# Reading the interface between a nanobody and a lipocalin-like protein

The target, a lipocalin-like domain-containing protein from Bacteroidota: MRGFGVFIVVMTTFISCNLSNKKQIENLKETGNNLEGTWKLVYGEIRENDSVVVRDLSKADFIKIINKSHFAFFNQKPKTSEGFYAGAGTYELKGEDYIETLEFIGADNLRNHKFPFKITIKGDSLIQTGLEEIKEAGLKRYIVEKYIRIGYENQINRLN

The starting nanobody (VHH): EVQLVESGGGVVQPGGSLRLSCAASGFSISYATMYWYRQAAGIERELIARIKPDGGTRYVDSVKGRFTISRDNSENTMYLQMNSLRAEDTGLYYCAAQMPTGAAGDDPDYWGQGTLVTVSS

Modelled complex:
């Protein structure tokens, strides 16, 4: 994104402005930009009861798009619409605590369900873990998901 | 613990009928997309039918009009009614389930062990 669309300019002197702007930009990079982006799932693990299953991701694309307030995920297999699913909603981030509220989902009974996860971000790598529990469905499993950040050029190349 | 257990396979003559069952435990099938897959000897499993939580069904062309997928949420069981069976329908039939949450997304989340259907004269 070229520049911040918003410069919070305090109507004060240029000298203070330069130092304040640099600190604000550094703070924004530390708090806002780390999670926002387009992320591709590269590792998935489900732990349920005494079983651990590592997902086979060689035959599907799973991406997650996160902006300032919302997340969306998409799963698609090449050359078929079978197995396509998507969801979206809002999130809260407090330190490592990442809580998704699932607001747009094909299963009506999951609307507004909350999922408390933990996240760790190291540069272009994101690890998301936590308990998926939907008591009404009998679902209770622990997930480990690892993502890499993809950019605009990566998206164009992937489509080719 | 999630389990899917198929039953109802057997030996049948061409033109005959079988009804397969997939009994689920440890989760409610009313939340899942449920699938039937078929595997002939020496080839990969192929999707043949699926039913969504809203009741929407889909079939591959080779079974349309002959097979009917259905479910009974109160018994937590999915069915496949197979009519007008042909030799090429011989294979191991698996049920599978996909939960609505998208933790990892290339294949169904849960699989049964399969039940054998042999169509022979």
């Amino acid at each position: 994104m070229r520049g911040f669309g918003v410069f919070i300019v305090v109507m004060t002197t240029f000298i203070s402005c330069n130092l304040s702007n640099k600190k604000q930009i550094e703070n924004l990079k530390e708090t806002g930009n780390n999670l926002e982006g387009t992320w591709k799932l590269v590792y998935g693990e489900i732990r349920e009861n005494d079983s651990v299953v590592v997902r086979d991701l060689s035959k599907a694309d799973f991406i997650k798009i996160i902006n300032k307030s919302h997340f969306a995920f998409f799963n698609q297999k090449p050359k078929t619409s079978e197995g396509f699913y998507a969801g979206a909603g809002t999130y809260e981030l407090k330190g490592e605590d990442y809580i998704e509220t699932l607001e747009f989902i094909g299963a009506d009974n999951l609307r507004n369900h909350k999922f408390p996860f933990k996240i760790t971000i190291k540069g272009d790598s994101l690890i998301q873990t936590g308990l998926e529990e939907i008591k009404e469905a009998g679902l209770k499993r622990y997930i480990v998901e690892k993502y890499i950040r993809i950019g605009y050029e990566n998206q164009i190349n992937r489509l080719n | 613990e999630v389990q899917l257990v198929e039953s109802g396979g057997g030996v049948v003559q061409p033109g005959g009928s079988l009804r397969l069952s997939c009994a689920a435990s440890g989760f409610s099938i009313s939340y899942a997309t449920m699938y039937w897959y078929r595997q002939a000897a020496g080839i990969e499993r192929e999707l043949i039918a699926r039913i969504k939580p809203d009741g929407g069904t889909r079939y591959v062309d080779s079974v349309k009009g002959r097979f009917t997928i259905s479910r009974d949420n109160s018994e937590n069981t999915m069915y496949l009614q197979m009519n007008s069976l042909r030799a090429e329908d011989t294979g191991l039939y698996y049920c599978a389930a996909q939960m609505p949450t998208g933790a990892a997304g290339d294949d169904p989340d849960y699989w049964g062990q399969g039940t054998l259907v042999t169509v022979s004269s």

The target site combined strands carrying F62, Y85 and F115, helices carrying L110 and A137, and loops carrying R55 and E82. The binder's CDR3 loop reached across the strands, while CDR1 lay against the helices and CDR2 faced target E82.

All structures and binding effects here were computed, not measured, and may be mistaken. Numbering runs sequentially along each chain and follows no antibody scheme. Substitutions always belong to the binder, and each candidate was compared with the parent sequence, the best design up to that point.

## 1. P100→Q

Binder P100, in CDR3, rested against target A107 and L110. P100→Q made predicted binding much stronger, and this candidate became the parent sequence. The glutamine lay against target Y85, while binder Y31 and P53 gained contact with target I134 and A107, respectively. Removing proline's backbone constraint may have let the loops settle more closely.

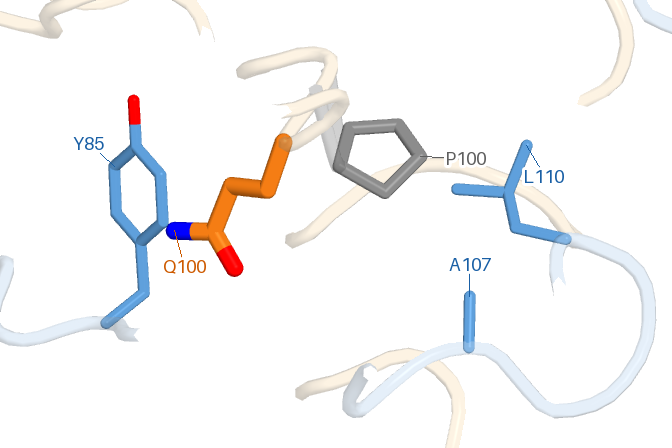
P100→Q near target Y85, A107 and L110, with the old side chain gray, the new one orange and target residues blue. Here and below, any dashes link polar atoms that lie close in one sampled model; the description keeps to bonds found in a majority of the models.

## 2. A104→G/Y110→N

In CDR3, A104 lightly brushed target L41, F62 and Y85, among others, and Y110 leaned on and hydrogen-bonded to target E48. There was reason to expect that this pair made binding much weaker, so it was dropped. The asparagine only grazed target E48, and the glycine no longer reached L41 or F62. Lost packing and a floppier loop could both have contributed.

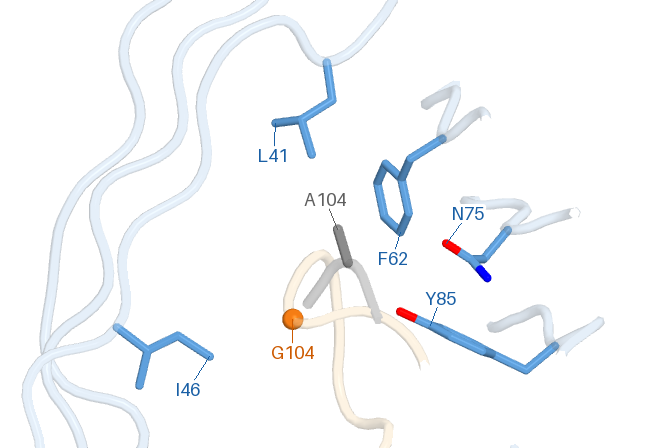
A104→G among target L41, I46, F62, N75 and Y85.

## 3. F27→S

Binder F27, in CDR1, made only glancing contact with target A137 and G138. The change seemed to hurt modelled binding and was discarded. Serine hydrogen-bonded to the backbone of target A137, but binder Y31 lost its contact with target E136. The phenylalanine may have mattered by supporting the shape of CDR1.

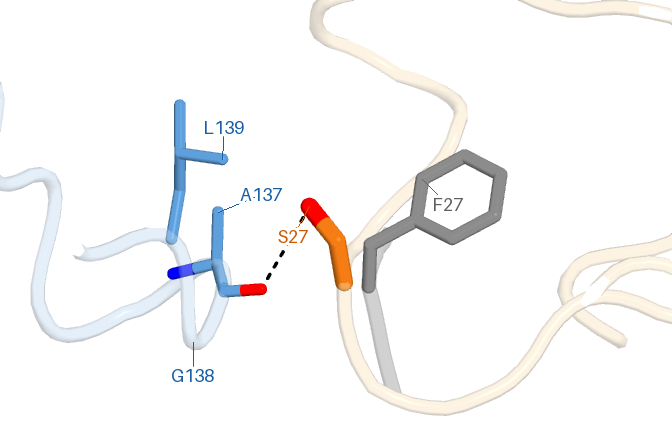
F27→S beside target A137, G138 and L139.

## 4. F27→S/Y31→H

The same serine came with a change at CDR1's Y31, which covered target N109, L110, I134, E136 and A137. Were the binder to take on both, the predicted result would be a large loss of binding, so the parent sequence stood. Histidine hydrogen-bonded to target N109 but lost E136. Since the pair fared worse than F27→S alone, the smaller, more polar ring probably suited this patch less well.

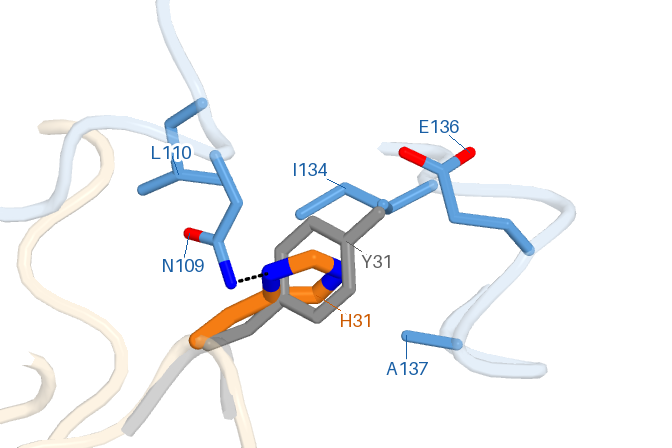
Y31→H against target N109, L110, I134, E136 and A137.

## 5. Y31→F/T101→I

Binder Y31 covered that same patch, while T101 in CDR3 touched target L110 and F115 and hydrogen-bonded to E132. Y31→F/T101→I probably improved binding, by prediction, and both were carried forward. Phenylalanine kept the tyrosine's contacts. Isoleucine gave up the hydrogen bond but added packing against target L102, E132 and I134. Better filling of this largely nonpolar pocket was a plausible reason, although neither substitution was tested alone.

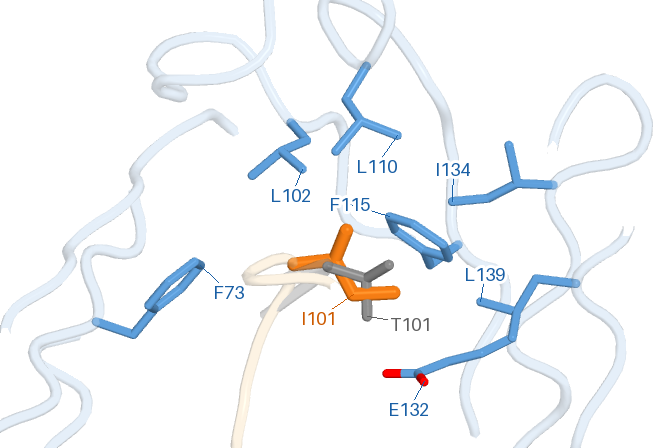
T101→I among target L102, L110, F115, E132 and I134.

## 6. I101→L/G105→H

Binder I101 occupied that pocket, and G105, further along CDR3, skimmed target R55, D56, L57 and A60. The pair made computed binding much weaker and was not kept. Leucine retained only target L110. Histidine hydrogen-bonded to target R55, but neighbouring binder D106 lost its grip on target D56 and L57. Leucine's different branching, the bulk replacing glycine, or both may have displaced the loop.

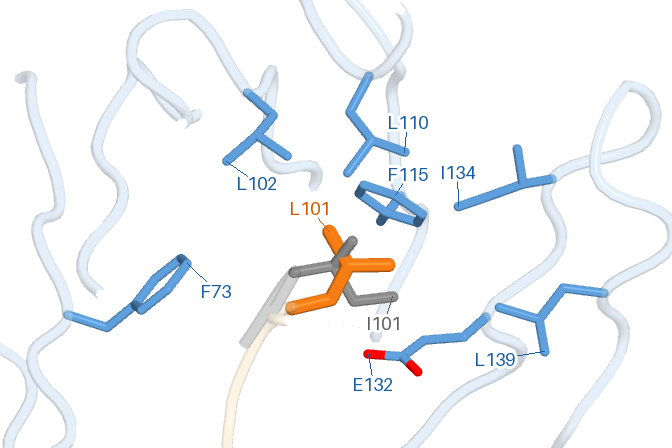
I101→L among target L102, L110, F115, E132 and I134.

## 7. A103→T/D106→H

In CDR3, A103 touched target F62 and E145, and D106 made hydrogen bonds along the target's D56–A60 loop. The predictions gave reason to expect weaker binding from this pair, and it was set aside. Threonine hydrogen-bonded to target E145, and histidine shifted toward target N75, Q76 and K77. Binder I101 meanwhile lost target E132 and I134, suggesting that the new contacts came at the pocket's expense.

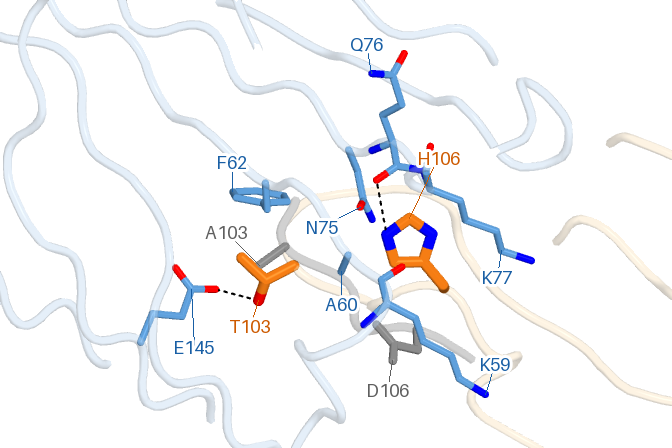
A103→T/D106→H near target K59, F62, N75, K77 and E145.

## 8. S28→T

Binder S28, in CDR1, touched target A137 and shared a backbone hydrogen bond with it. The change seemed to do nothing for predicted binding, so serine stayed. Threonine preserved both contacts and added a hydrogen bond to the backbone of target E136. Such a bond may gain little when it merely replaces one to water.

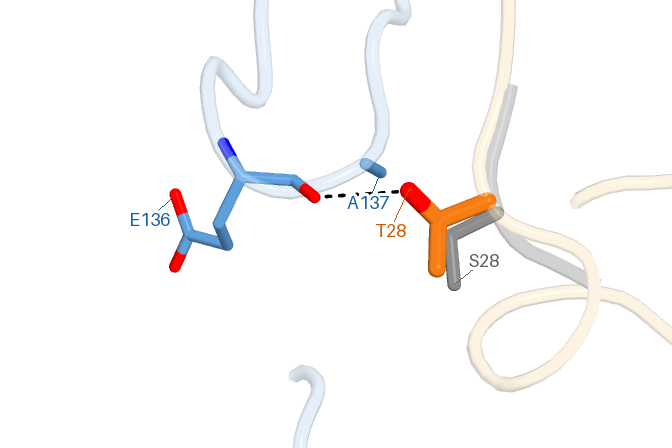
S28→T beside target E136 and A137.

## 9. F31→L/D106→P

Binder F31 spanned the target's helical patch, and D106 followed its D56–A60 loop. Adopting both substitutions would be expected to cost a great deal of binding, and neither was kept. Leucine held only target L110 and A137, and proline only A60. Leucine lacks the ring's broad face, while proline restricts the backbone and has no amide hydrogen to donate, so either could have contributed.

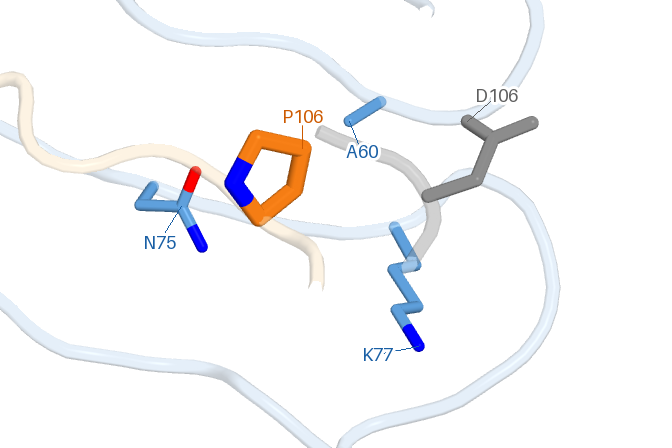
D106→P near target A60, N75 and K77, with the old binder laid onto the new pose.

## 10. F31→Y/D106→G

The same binder positions, facing the target's helices and D56–A60 loop, changed again. F31→Y/D106→G probably made no difference to computed binding, and the parent sequence remained. Tyrosine matched phenylalanine's contacts, while glycine kept only the backbone hydrogen bond to target D56. Unless the effects cancelled, the aspartate side chain mattered less than its contacts implied, perhaps because it sat near the like charge of target D56.

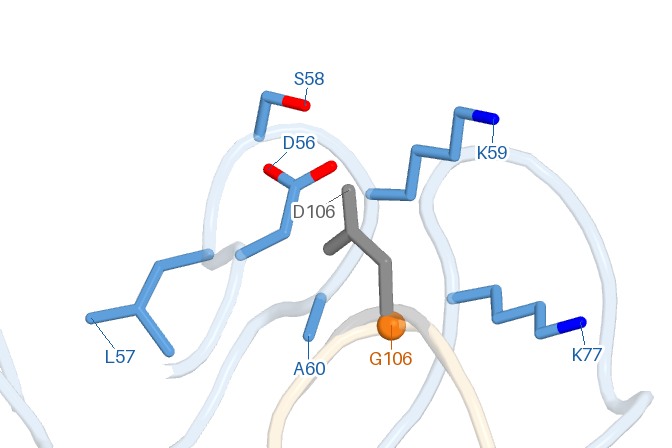
D106→G beside target D56 through A60 and K77.

## 11. R58→Y/Q100→E

Binder R58, in CDR2, formed a salt bridge with target E82, and binder Q100 lay against target Y85. R58→Y/Q100→E made predicted binding stronger, and this became the parent sequence. Tyrosine rested on target E82 in place of the salt bridge, and glutamate stayed against Y85. These contacts did not explain the gain or reveal which substitution supplied it.

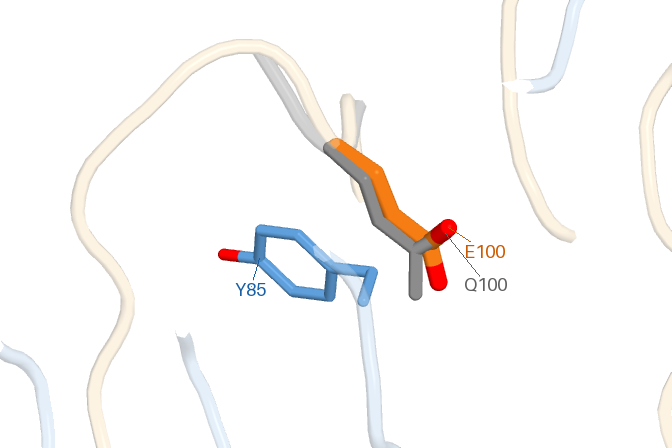
Q100→E beside target Y85.

## 12. R50→I/M99→L

CDR2's R50 also formed a salt bridge with target E82, and CDR3's M99 touched target L139. There was reason to expect binding neither stronger nor weaker with this pair, which was not adopted. Each new side chain packed against its predecessor's partner, suggesting that the salt bridge was dispensable.

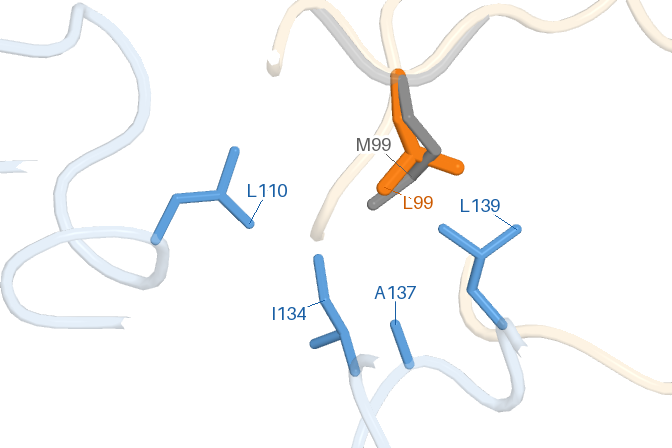
M99→L near target L110, I134, A137 and L139.

## 13. G102→R/A104→Y

In CDR3, the backbone of G102 hydrogen-bonded to target Y85, and A104 sat lightly among target L41, R55, L57 and F62. The change seemed to hurt predicted binding severely and was rejected. Arginine formed salt bridges with the target's E100, E132 and E145, and tyrosine packed extensively, yet binder I101 lost target L102 and binder A103 lost its hydrogen bond to target R55. The added bulk may have crowded the loop.

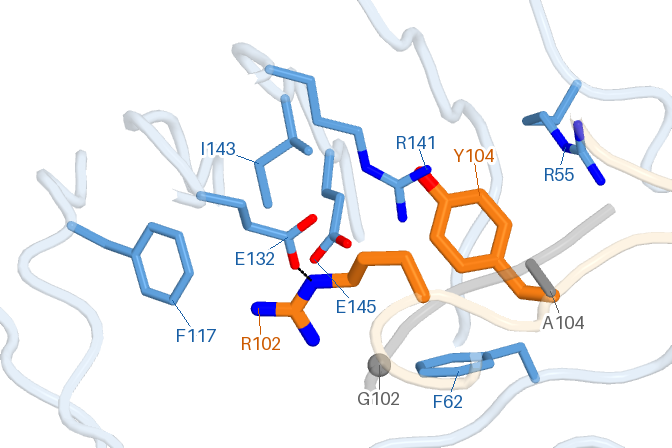
G102→R/A104→Y among target R55, F62, F117, E132 and E145.

## 14. F31→K/D106→Y

Binder F31 covered target L110 and I134, and binder D106 lay along the target's D56–A60 loop. Were the binder to take on this pair, modelled binding would fall sharply, so it was left behind. The complex could not be placed reliably, leaving the new contacts unknown. A charge on a nonpolar patch and a bulky ring against the loop were both possible causes.

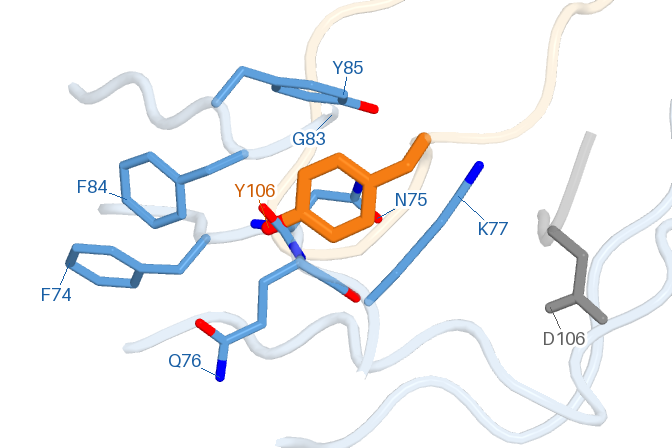
D106→Y near target N75, K77, F84 and Y85, with the variant laid onto the earlier design's pose.

## 15. Y58→I

Binder Y58 rested against target E82. Y58→I probably left predicted binding unchanged, and tyrosine was retained. Isoleucine made the same contact, so a ring appeared unnecessary here. Binder R50 lost its salt bridge to target E82, while binder K52 gained a hydrogen bond to the backbone of target F84.

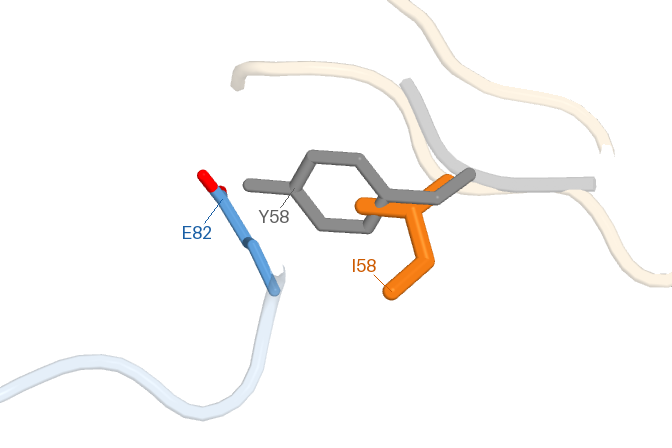
Y58→I beside target E82.

## 16. Q98→G/A104→L

In CDR3, Q98 had no lasting target contact, and A104 brushed target L41, F62 and Y85. The pair made computed binding weaker and was dropped. Leucine reached target I46 and I143, while glycine made no steady contact. The contacts offered no clear cause, though added bulk or flexibility could have disturbed the loop.

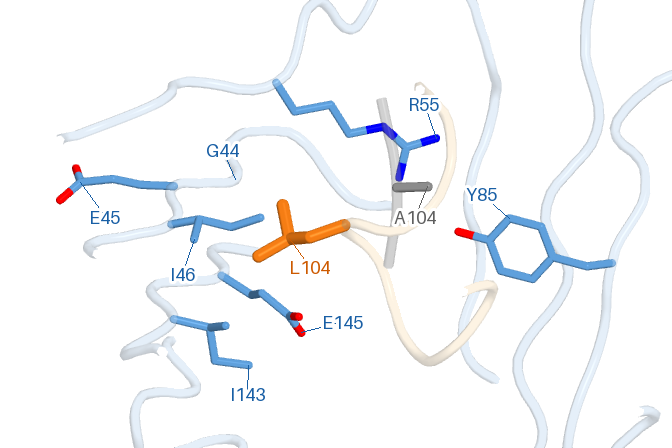
A104→L near target I46, R55, Y85 and I143.

## 17. F31→L

Binder F31 touched target N109, L110, I134, E136 and A137. There was reason to expect that F31→L alone weakened binding, so phenylalanine stayed. Leucine lost target N109 and E136, and binder I101 lost target L102 and I134. The ring may therefore have both covered the helices and helped seat CDR3.

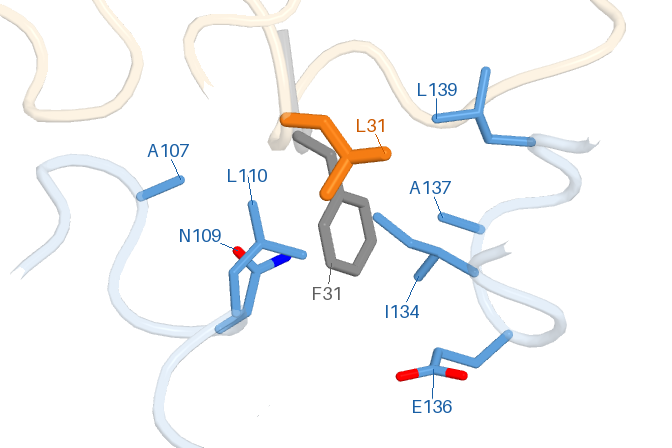
F31→L against target N109, L110, I134, E136 and A137.

## The resulting design

The best design was candidate 11, which carried Y31→F/R58→Y/P100→E/T101→I relative to the start. It was predicted to bind far better, with a confidently modelled interface.

Its sequence: EVQLVESGGGVVQPGGSLRLSCAASGFSISFATMYWYRQAAGIERELIARIKPDGGTYYVDSVKGRFTISRDNSENTMYLQMNSLRAEDTGLYYCAAQMEIGAAGDDPDYWGQGTLVTVSS

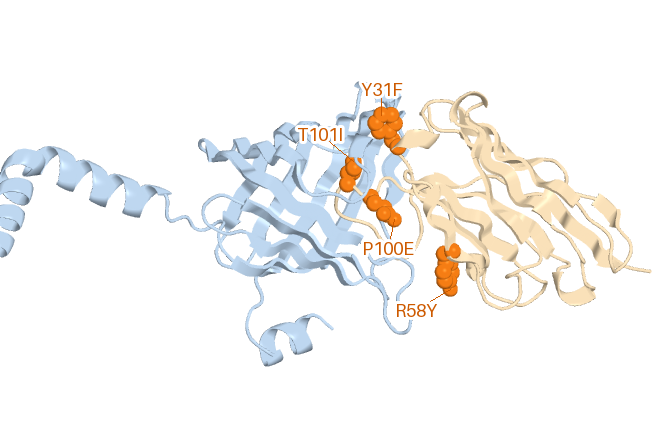
The whole final complex, with the target pale blue, the binder pale orange and side chains that differ from the start as orange spheres.

## What this target wants from a binder

The predictions favored phenylalanine or tyrosine at binder position 31, across the target's helices, and isoleucine at 101, in the pocket lined by target L102, L110, F115 and I134. At binder position 100, against target Y85, glutamine far outperformed proline, and the best design carried glutamate. Small residues at binder positions 102–105, aspartate or glycine at 106 with a backbone bond to target D56, and binder Y110 against target E48 also appeared favored, though that evidence came from paired substitutions. Binder positions 28, 50, 58 and 99 tolerated the alternatives tried.

The predictions argued against serine at binder position 27 and histidine or leucine at 31. Less directly, they disfavored lysine at 31, leucine at 101, glycine at 104, and bulky residues or proline where tried across 102–106. Extra hydrogen bonds and salt bridges generally did not compensate for disturbed packing at binder positions 31 and 101.